# Minibinder against a Bacillota phosphotransferase IIA component

The starting design is an 83-residue minibinder that sits with two helices against its target, the mannose/fructose/sorbose-specific phosphotransferase system IIA component from Bacillota. All structures and effects of edits here are inferred from computer prediction rather than measured.

Target sequence: MINILITTHGELAKGIVNSAKMIIGKFENVEYLVFDETMGISIYEEKLAQILMNVDEERQWLIFTDILGGTPFNTVSKFSFNNDNIAVFYGINLPLLMEAILTKEGKKVQEMAQSLIKTLPDTAGLSTI

Starting binder: MSEREREREERRREKKRFFLDIAVEAAARADDPERAENYREDAREVAAMLGISDAEVEAMLEAERREAAADGGSGGRRRFWRR

Predicted starting complex, target first:
């Protein structure tokens, strides 16, 4: 079973989940964690640890972050270094999130991550006409 | 060690190396000294997992600082876009 965590600077994480609900309806096993200006890294890490508690082959996590090298990315990456049941993306966008939600069933998280990489170029672009 | 275990260990090593490069870049380019030090500590922590010495990390930081100077000083604020 794949759980999805969206974690970002500010309210982006909450907003993008709400946008996904508007478009594709109800879904399960999707959580968000906002890193806000008043939160120290220690408190953020504690909250993240509580969310990722009991991760294993049956409870896998696909984690989306906003920017490469930001606090969300750096902190979640540390949880993934020795754990193949966690996959981490940076540069979340709404089409990518919705694809993940709609196609996660029956997959392992590393398989899901490889599938999403193939979709990624189609999730944003310059309109040429 | 099975071939699947070797592949997993290689992927884990690649994740750590990718993170190390990002942390070094962030440490070298951060405007805030406290933030720069946090990134440097992150770099040293993951480097230790890779068997990379503190001296090697400092050399990586120094090289990245030179790159930042060539890009117009602290103007490397585009660290979020791949170089």
């Amino acid at each position: 079973m794949i759980n999805i965590l969206i974690t970002t600077h500010g309210e982006l994480a909450k907003g993008i989940v709400n946008s996904a609900k508007m478009i594709i309806g109800k879904f399960e096993n999707v959580e968000y964690l906002v890193f806000d200006e008043t939160m120290g890294i220690s408190i953020y890490e504690e909250k993240l640890a509580q969310i990722l508690m009991n991760v294993d082959e049956e409870r896998q996590w696909l984690i989306f972050t906003d920017i490469l090298g930001g606090t969300p990315f750096n902190t979640v990456s540390k949880f993934s270094f020795n754990n193949d049941n966690i996959a981490v993306f940076y540069g979340i966008n709404l089409p990518l999130l919705m694809e993940a939600i709609l196609t996660k069933e029956g997959k392992k998280v590393q398989e899901m991550a490889q599938s999403l990489i193939k979709t990624l170029p189609d999730t944003a672009g310059l309109s040429t006409i | 060690m099975s071939e699947r275990e070797r592949e997993r260990e290689e992927r884990r090593r690649e994740k750590k190396r990718f993170f190390l490069d990002i942390a070094v870049e962030a440490a070298a380019r951060a405007d805030d000294p406290e933030r720069a030090e946090n990134y440097r500590e992150d770099a040293r922590e993951v480097a230790a997992m890779l068997g990379i010495s503190d001296a090697e990390v400092e050399a990586m930081l120094e090289a990245e600082r030179r790159e930042a100077a060539a890009d117009g000083g602290s103007g490397g604020r585009r660290r979020f876009w791949r170089r």

On the binder's first helix, Phe18 and Ile22 rest on target Leu68, while Phe19 lies across target Asn74, Ser77 and Phe81. Binder Arg8, Arg12, Lys15 and Lys16 make polar contacts along the target's Ser80 to Asp84 stretch. From the second helix, binder Val46 and Met49 cover target Phe81, and binder Asp42 pairs with target Lys78. Edits always refer to binder positions.

1. The binder bearing R12H/R79F is predicted to outperform the starting design. In the first helix, His12 gives up arginine's salt bridge to target Asp84 and its hydrogen bond to the target Asn82 backbone. It instead nestles against both residues and hydrogen-bonds to Asp84. Loop position 79 has no lasting contact before or after. The compact ring may suit this polar loop, but neither edit is tested alone. Both carry forward as the running best.

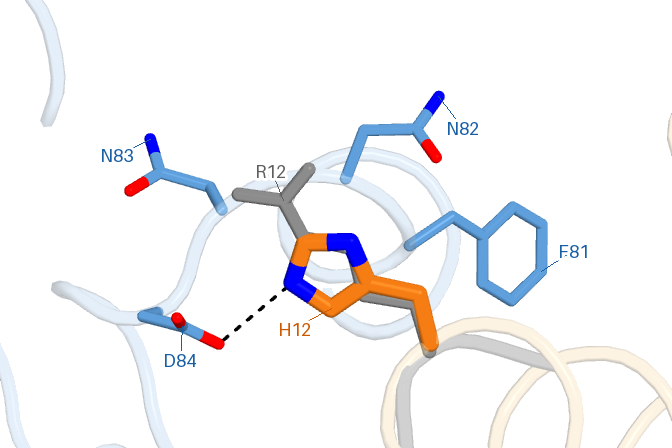
R12H beside target Phe81, Asn82, Asn83 and Asp84, with the old side chain gray, the new one orange and target residues blue. Here and below, any dashes link polar atoms that lie close in one sampled model; the text follows the consensus of the predictions, so the two can differ.

2. Introducing K16M into the binder lowers its predicted affinity. Methionine still lies against target Phe81 but cannot replace lysine's hydrogen bond to target Asn82, which may explain the drop. Binder Tyr39 also loses a hydrogen bond to the backbone of target Gly69.

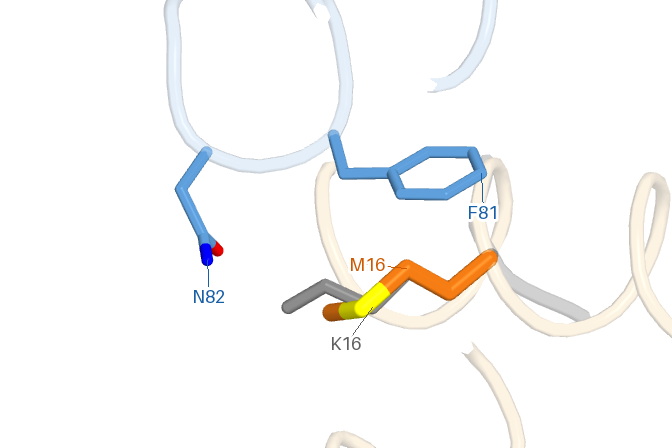
K16M with target Phe81 and Asn82.

3. For H12R/F19N, the predicted binding outlook is strongly negative. The model no longer places the binder with confidence. Arg12 was compatible with a bound pose in the starting design, so suspicion falls on replacing Phe19, whose ring covers target Phe73, Asn74, Ser77 and Phe81, with a small polar amide. The edits are not tested separately.

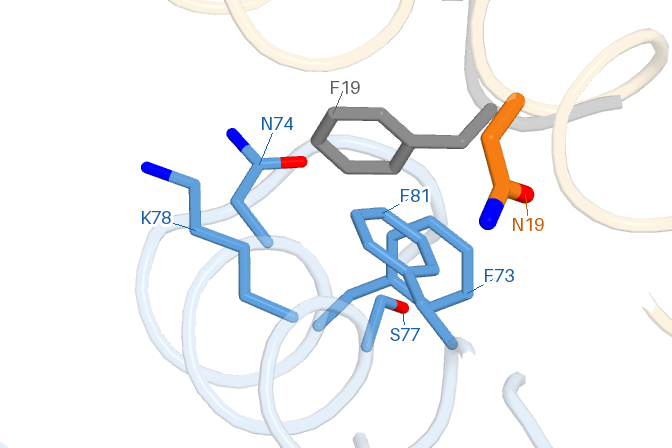
F19N, laid onto the earlier design's pose, with target Phe73, Asn74, Ser77, Lys78 and Phe81.

4. Given K16R, the model expects greatly diminished binding. Arginine keeps the positive charge, the packing on target Phe81 and the hydrogen bond to target Asn82. Binder His12 stops packing against target Asp84, but the contacts do not explain so large a drop.

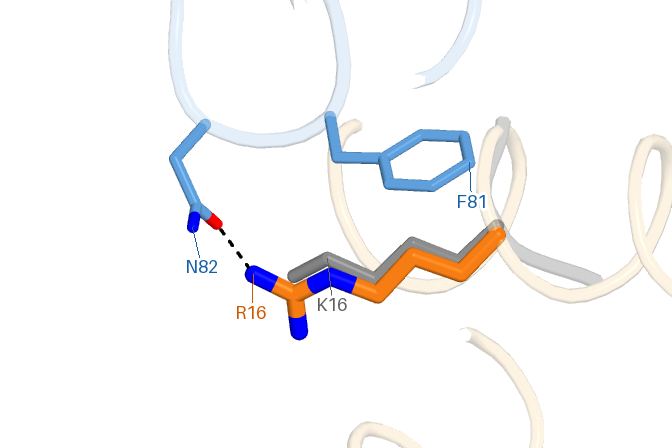
K16R with target Phe81 and Asn82.

5. Relative to the running best, I22L/V46S makes the modelled interaction weaker. Leu22 reaches beyond target Leu68 to Gly69 and Phe73, while Ser46, in the second helix, only grazes target Phe81. Binder Phe18 loses target Tyr90, and the Tyr39 hydrogen bond goes. Reduced nonpolar cover on target Phe81 is a plausible cost, though either edit could be responsible.

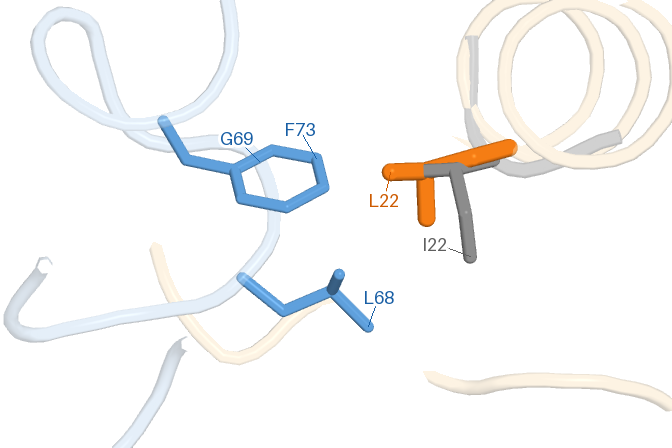
I22L with target Leu68, Gly69 and Phe73.

6. In predicted binding, R8Y/K16Y makes the binder far inferior to the running best. No reliable pose emerges. Bulky rings replace the flexible, charged side chains that met target Asp84 (from position 8) and Phe81 and Asn82 (from position 16). The earlier substitutions of Lys16 make it the likelier culprit, without clearing Tyr8.

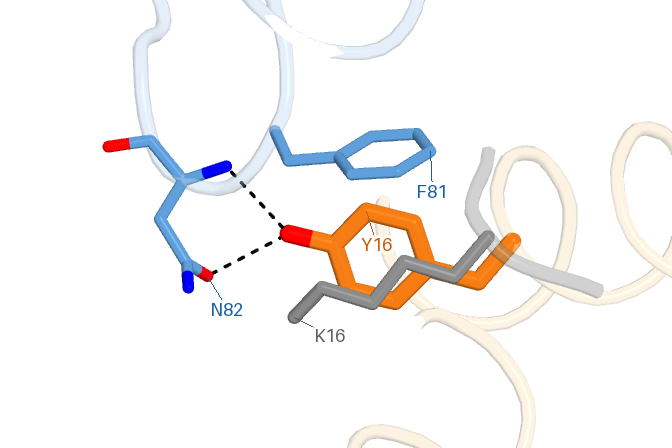
K16Y with target Phe81 and Asn82.

7. The binder bearing F18Y is predicted to underperform the running best. Phe18 sits against target Leu68 and Tyr90, whereas tyrosine hardly reaches either, and binder Tyr39 again loses its hydrogen bond. The added hydroxyl presumably fits poorly on this largely nonpolar patch.

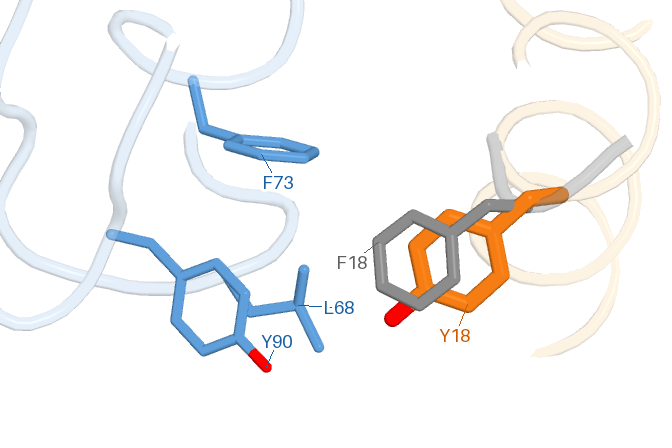
F18Y with target Leu68, Phe73 and Tyr90.

8. Introducing I22G/F80I lowers the predicted affinity. Glycine removes the side chain that rested on target Leu68 and may also loosen the first helix. In the binder's loop, Ile80 loses phenylalanine's faint contact with target Ile67. Position 22 looks like the greater loss, though the pair is not separated.

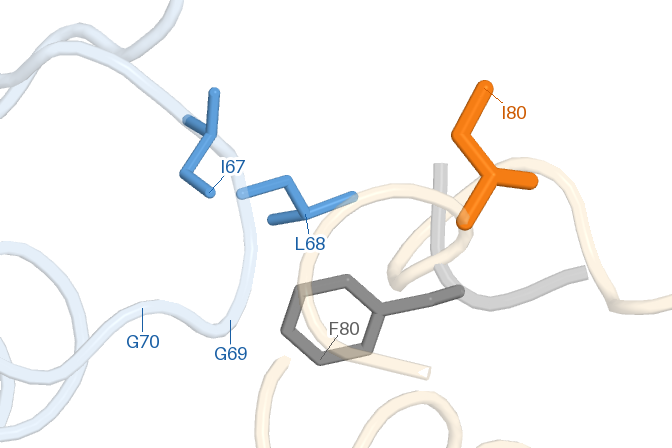
F80I with target Ile67, Leu68, Gly69 and Gly70.

9. For D42N, the predicted binding outlook is neutral. The second helix trades its salt bridge with target Lys78 for a hydrogen bond, and binder Lys15 gains hydrogen bonds to the backbone of target Asn83 and Ile86. A neutral polar partner appears sufficient for Lys78. The running best keeps Asp42.

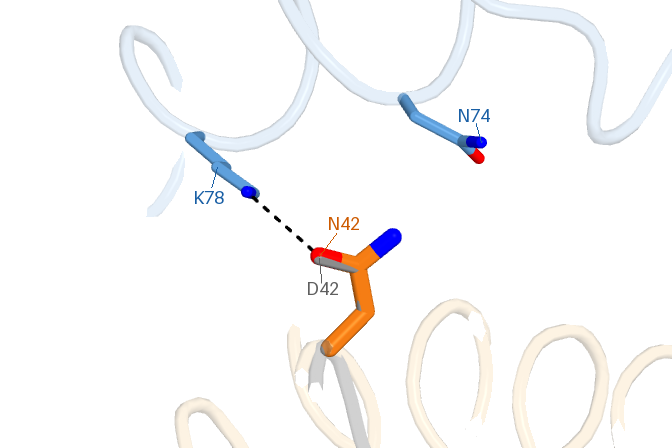
D42N with target Asn74 and Lys78.

10. Given F19A/F80L, the model expects diminished binding. Of the target residues under Phe19, alanine retains only Phe81, and Leu80 makes no lasting contact. Binder Phe18 and Ile22 pick up target Phe73, but the Tyr39 hydrogen bond and the Asp42 salt bridge disappear. The missing ring at 19 is the likelier cause, though the edits come together.

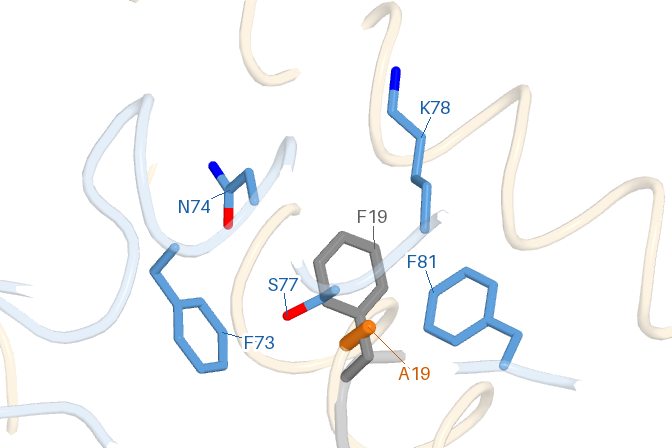
F19A with target Phe73, Asn74, Ser77, Lys78 and Phe81.

11. Relative to the running best, A23Q makes the modelled interaction stronger. Ala23, a helical turn beyond Phe19, has no persistent contact, but glutamine is long enough to hydrogen-bond to target Asn74. Binder Phe19 also gains target Lys78, and binder His12 gains target Phe81. Pairing amide with amide beside the nonpolar core plausibly steadies the helix on the target. Gln23 joins the running best.

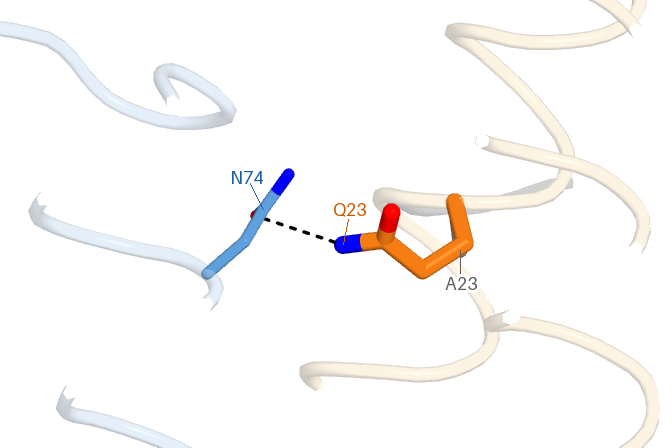
A23Q with target Asn74.

12. In predicted binding, R8E leaves the binder on par with the running best. Arg8 lies against target Asp84, and glutamate puts a like charge there at no evident cost. This edge position is probably exposed enough for water to screen the repulsion. Arg8 stays.

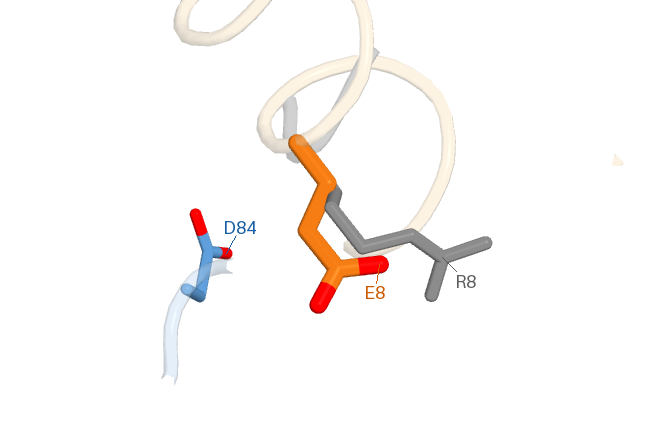
R8E with target Asp84.

13. The binder bearing K15A/F80L is predicted to underperform the running best. Alanine cannot make lysine's hydrogen bonds to the backbone of target Ser80 and Asn83, and binder His12 loses its packing on target Phe81 and Asp84. Position 80 has no stable contact either way, which points to the lost lysine without proving it.

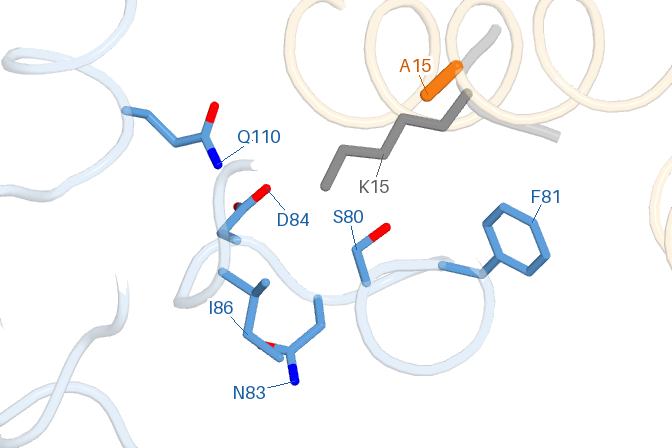
K15A with target Ser80, Phe81, Asn83, Asp84, Ile86 and Gln110.

14. Introducing A26G/D42N raises the predicted affinity. Position 26, in the first helix, has no lasting target contact as either residue. Asn42 again hydrogen-bonds to target Lys78, but now binder Glu45 forms a salt bridge with that lysine and binder Tyr39 settles against target Gly69. D42N alone was neutral before Gln23 arrived, so the gain may depend on Gly26 or on the combination, perhaps through a shift between the helices. Both edits carry forward.

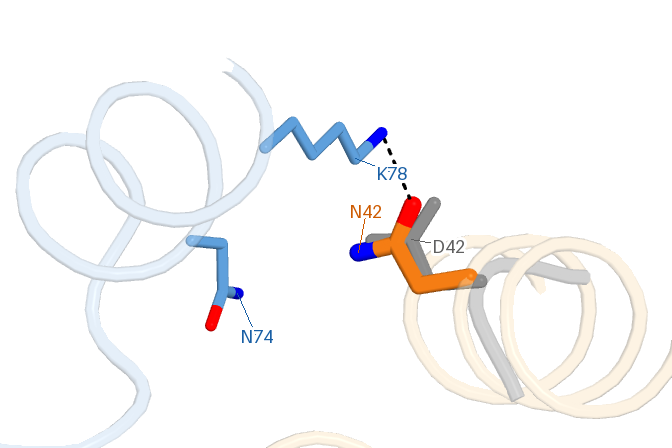
D42N with target Asn74 and Lys78.

15. For I22V, the predicted binding outlook is neutral. Valine still contacts target Leu68, although binder His12 loses target Phe81. A smaller branched nonpolar side chain seems to be enough here. The running best keeps Ile22.

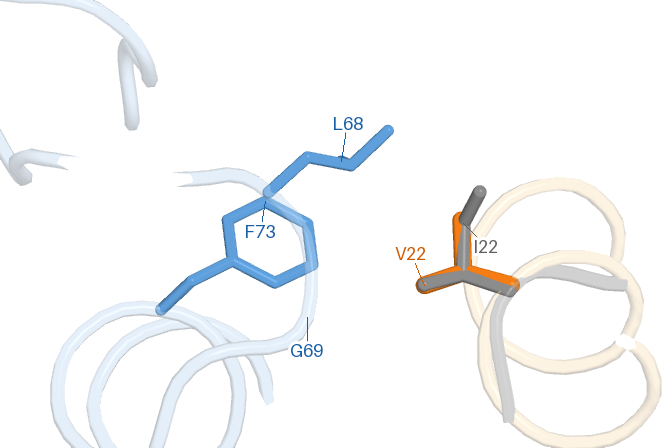
I22V with target Leu68, Gly69 and Phe73.

16. Given F19T/Q23Y, the model expects diminished binding. Thr19 keeps target Phe81 but loses Asn74, Ser77 and Lys78. Tyr23 lies against target Asn74 and Phe81 and hydrogen-bonds to the Asn74 backbone, while binder His12 and Lys15 both lose contacts. A ring at 23 apparently does not make up for the one removed at 19, though Tyr23 may carry its own cost.

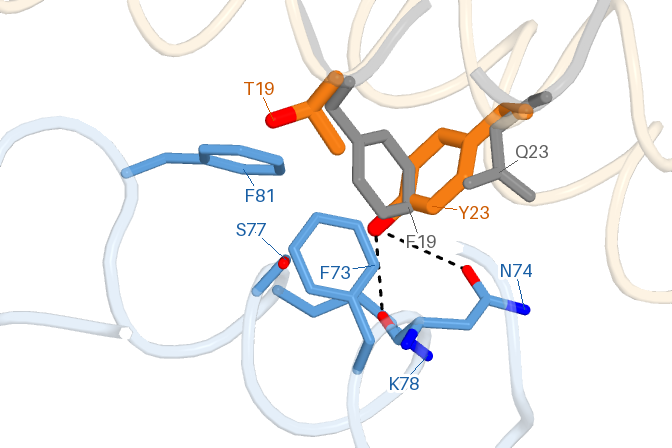
F19T/Q23Y with target Phe73, Asn74, Ser77, Lys78 and Phe81.

The best design overall comes from trial 14 and carries R12H/A23Q/A26G/D42N/R79F. It is predicted to bind far better than the starting design, with a confidently modelled interface.

Final binder: MSEREREREERHREKKRFFLDIQVEGAARADDPERAENYRENAREVAAMLGISDAEVEAMLEAERREAAADGGSGGRRFFWRR

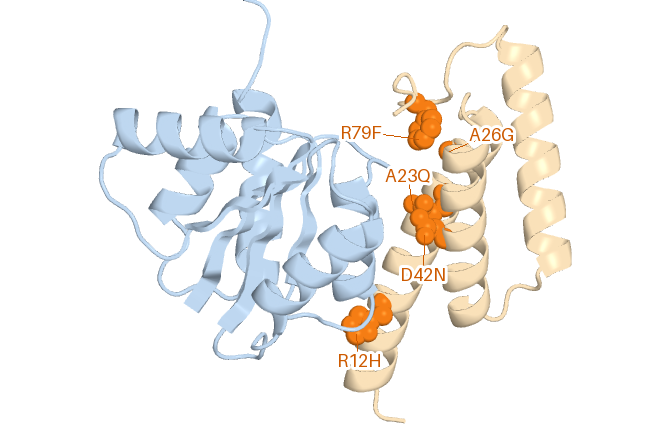
The final complex, with the target pale blue, the binder pale orange and side chains that differ from the start as orange spheres.

The predictions favor a binder that covers two nonpolar patches on this target. Around target Phe81 and the helix leading to it, they favor phenylalanine at binder position 19, supported by Val46 and Met49. At target Leu68, they favor phenylalanine at 18 and isoleucine or valine at 22.

Around that core, the predictions favor polar partners: Lys16 for target Asn82, Lys15 for the backbone at target Ser80, and Gln23 for target Asn74. The best design also sets His12 against target Asp84, Tyr39 against target Gly69, and Asn42 and Glu45 against target Lys78. His12 and Asn42 arrive alongside Phe79 and Gly26, so their separate shares of the gains are unknown. Charge at binder position 8 seems to matter little.

The changes the predictions most clearly disfavor are replacing Lys16, even with arginine, and adding a hydroxyl to Phe18. Variants that shrink binder positions 15, 19 or 46, or strip 22 to glycine, also fare worse in the model, though each includes a second edit.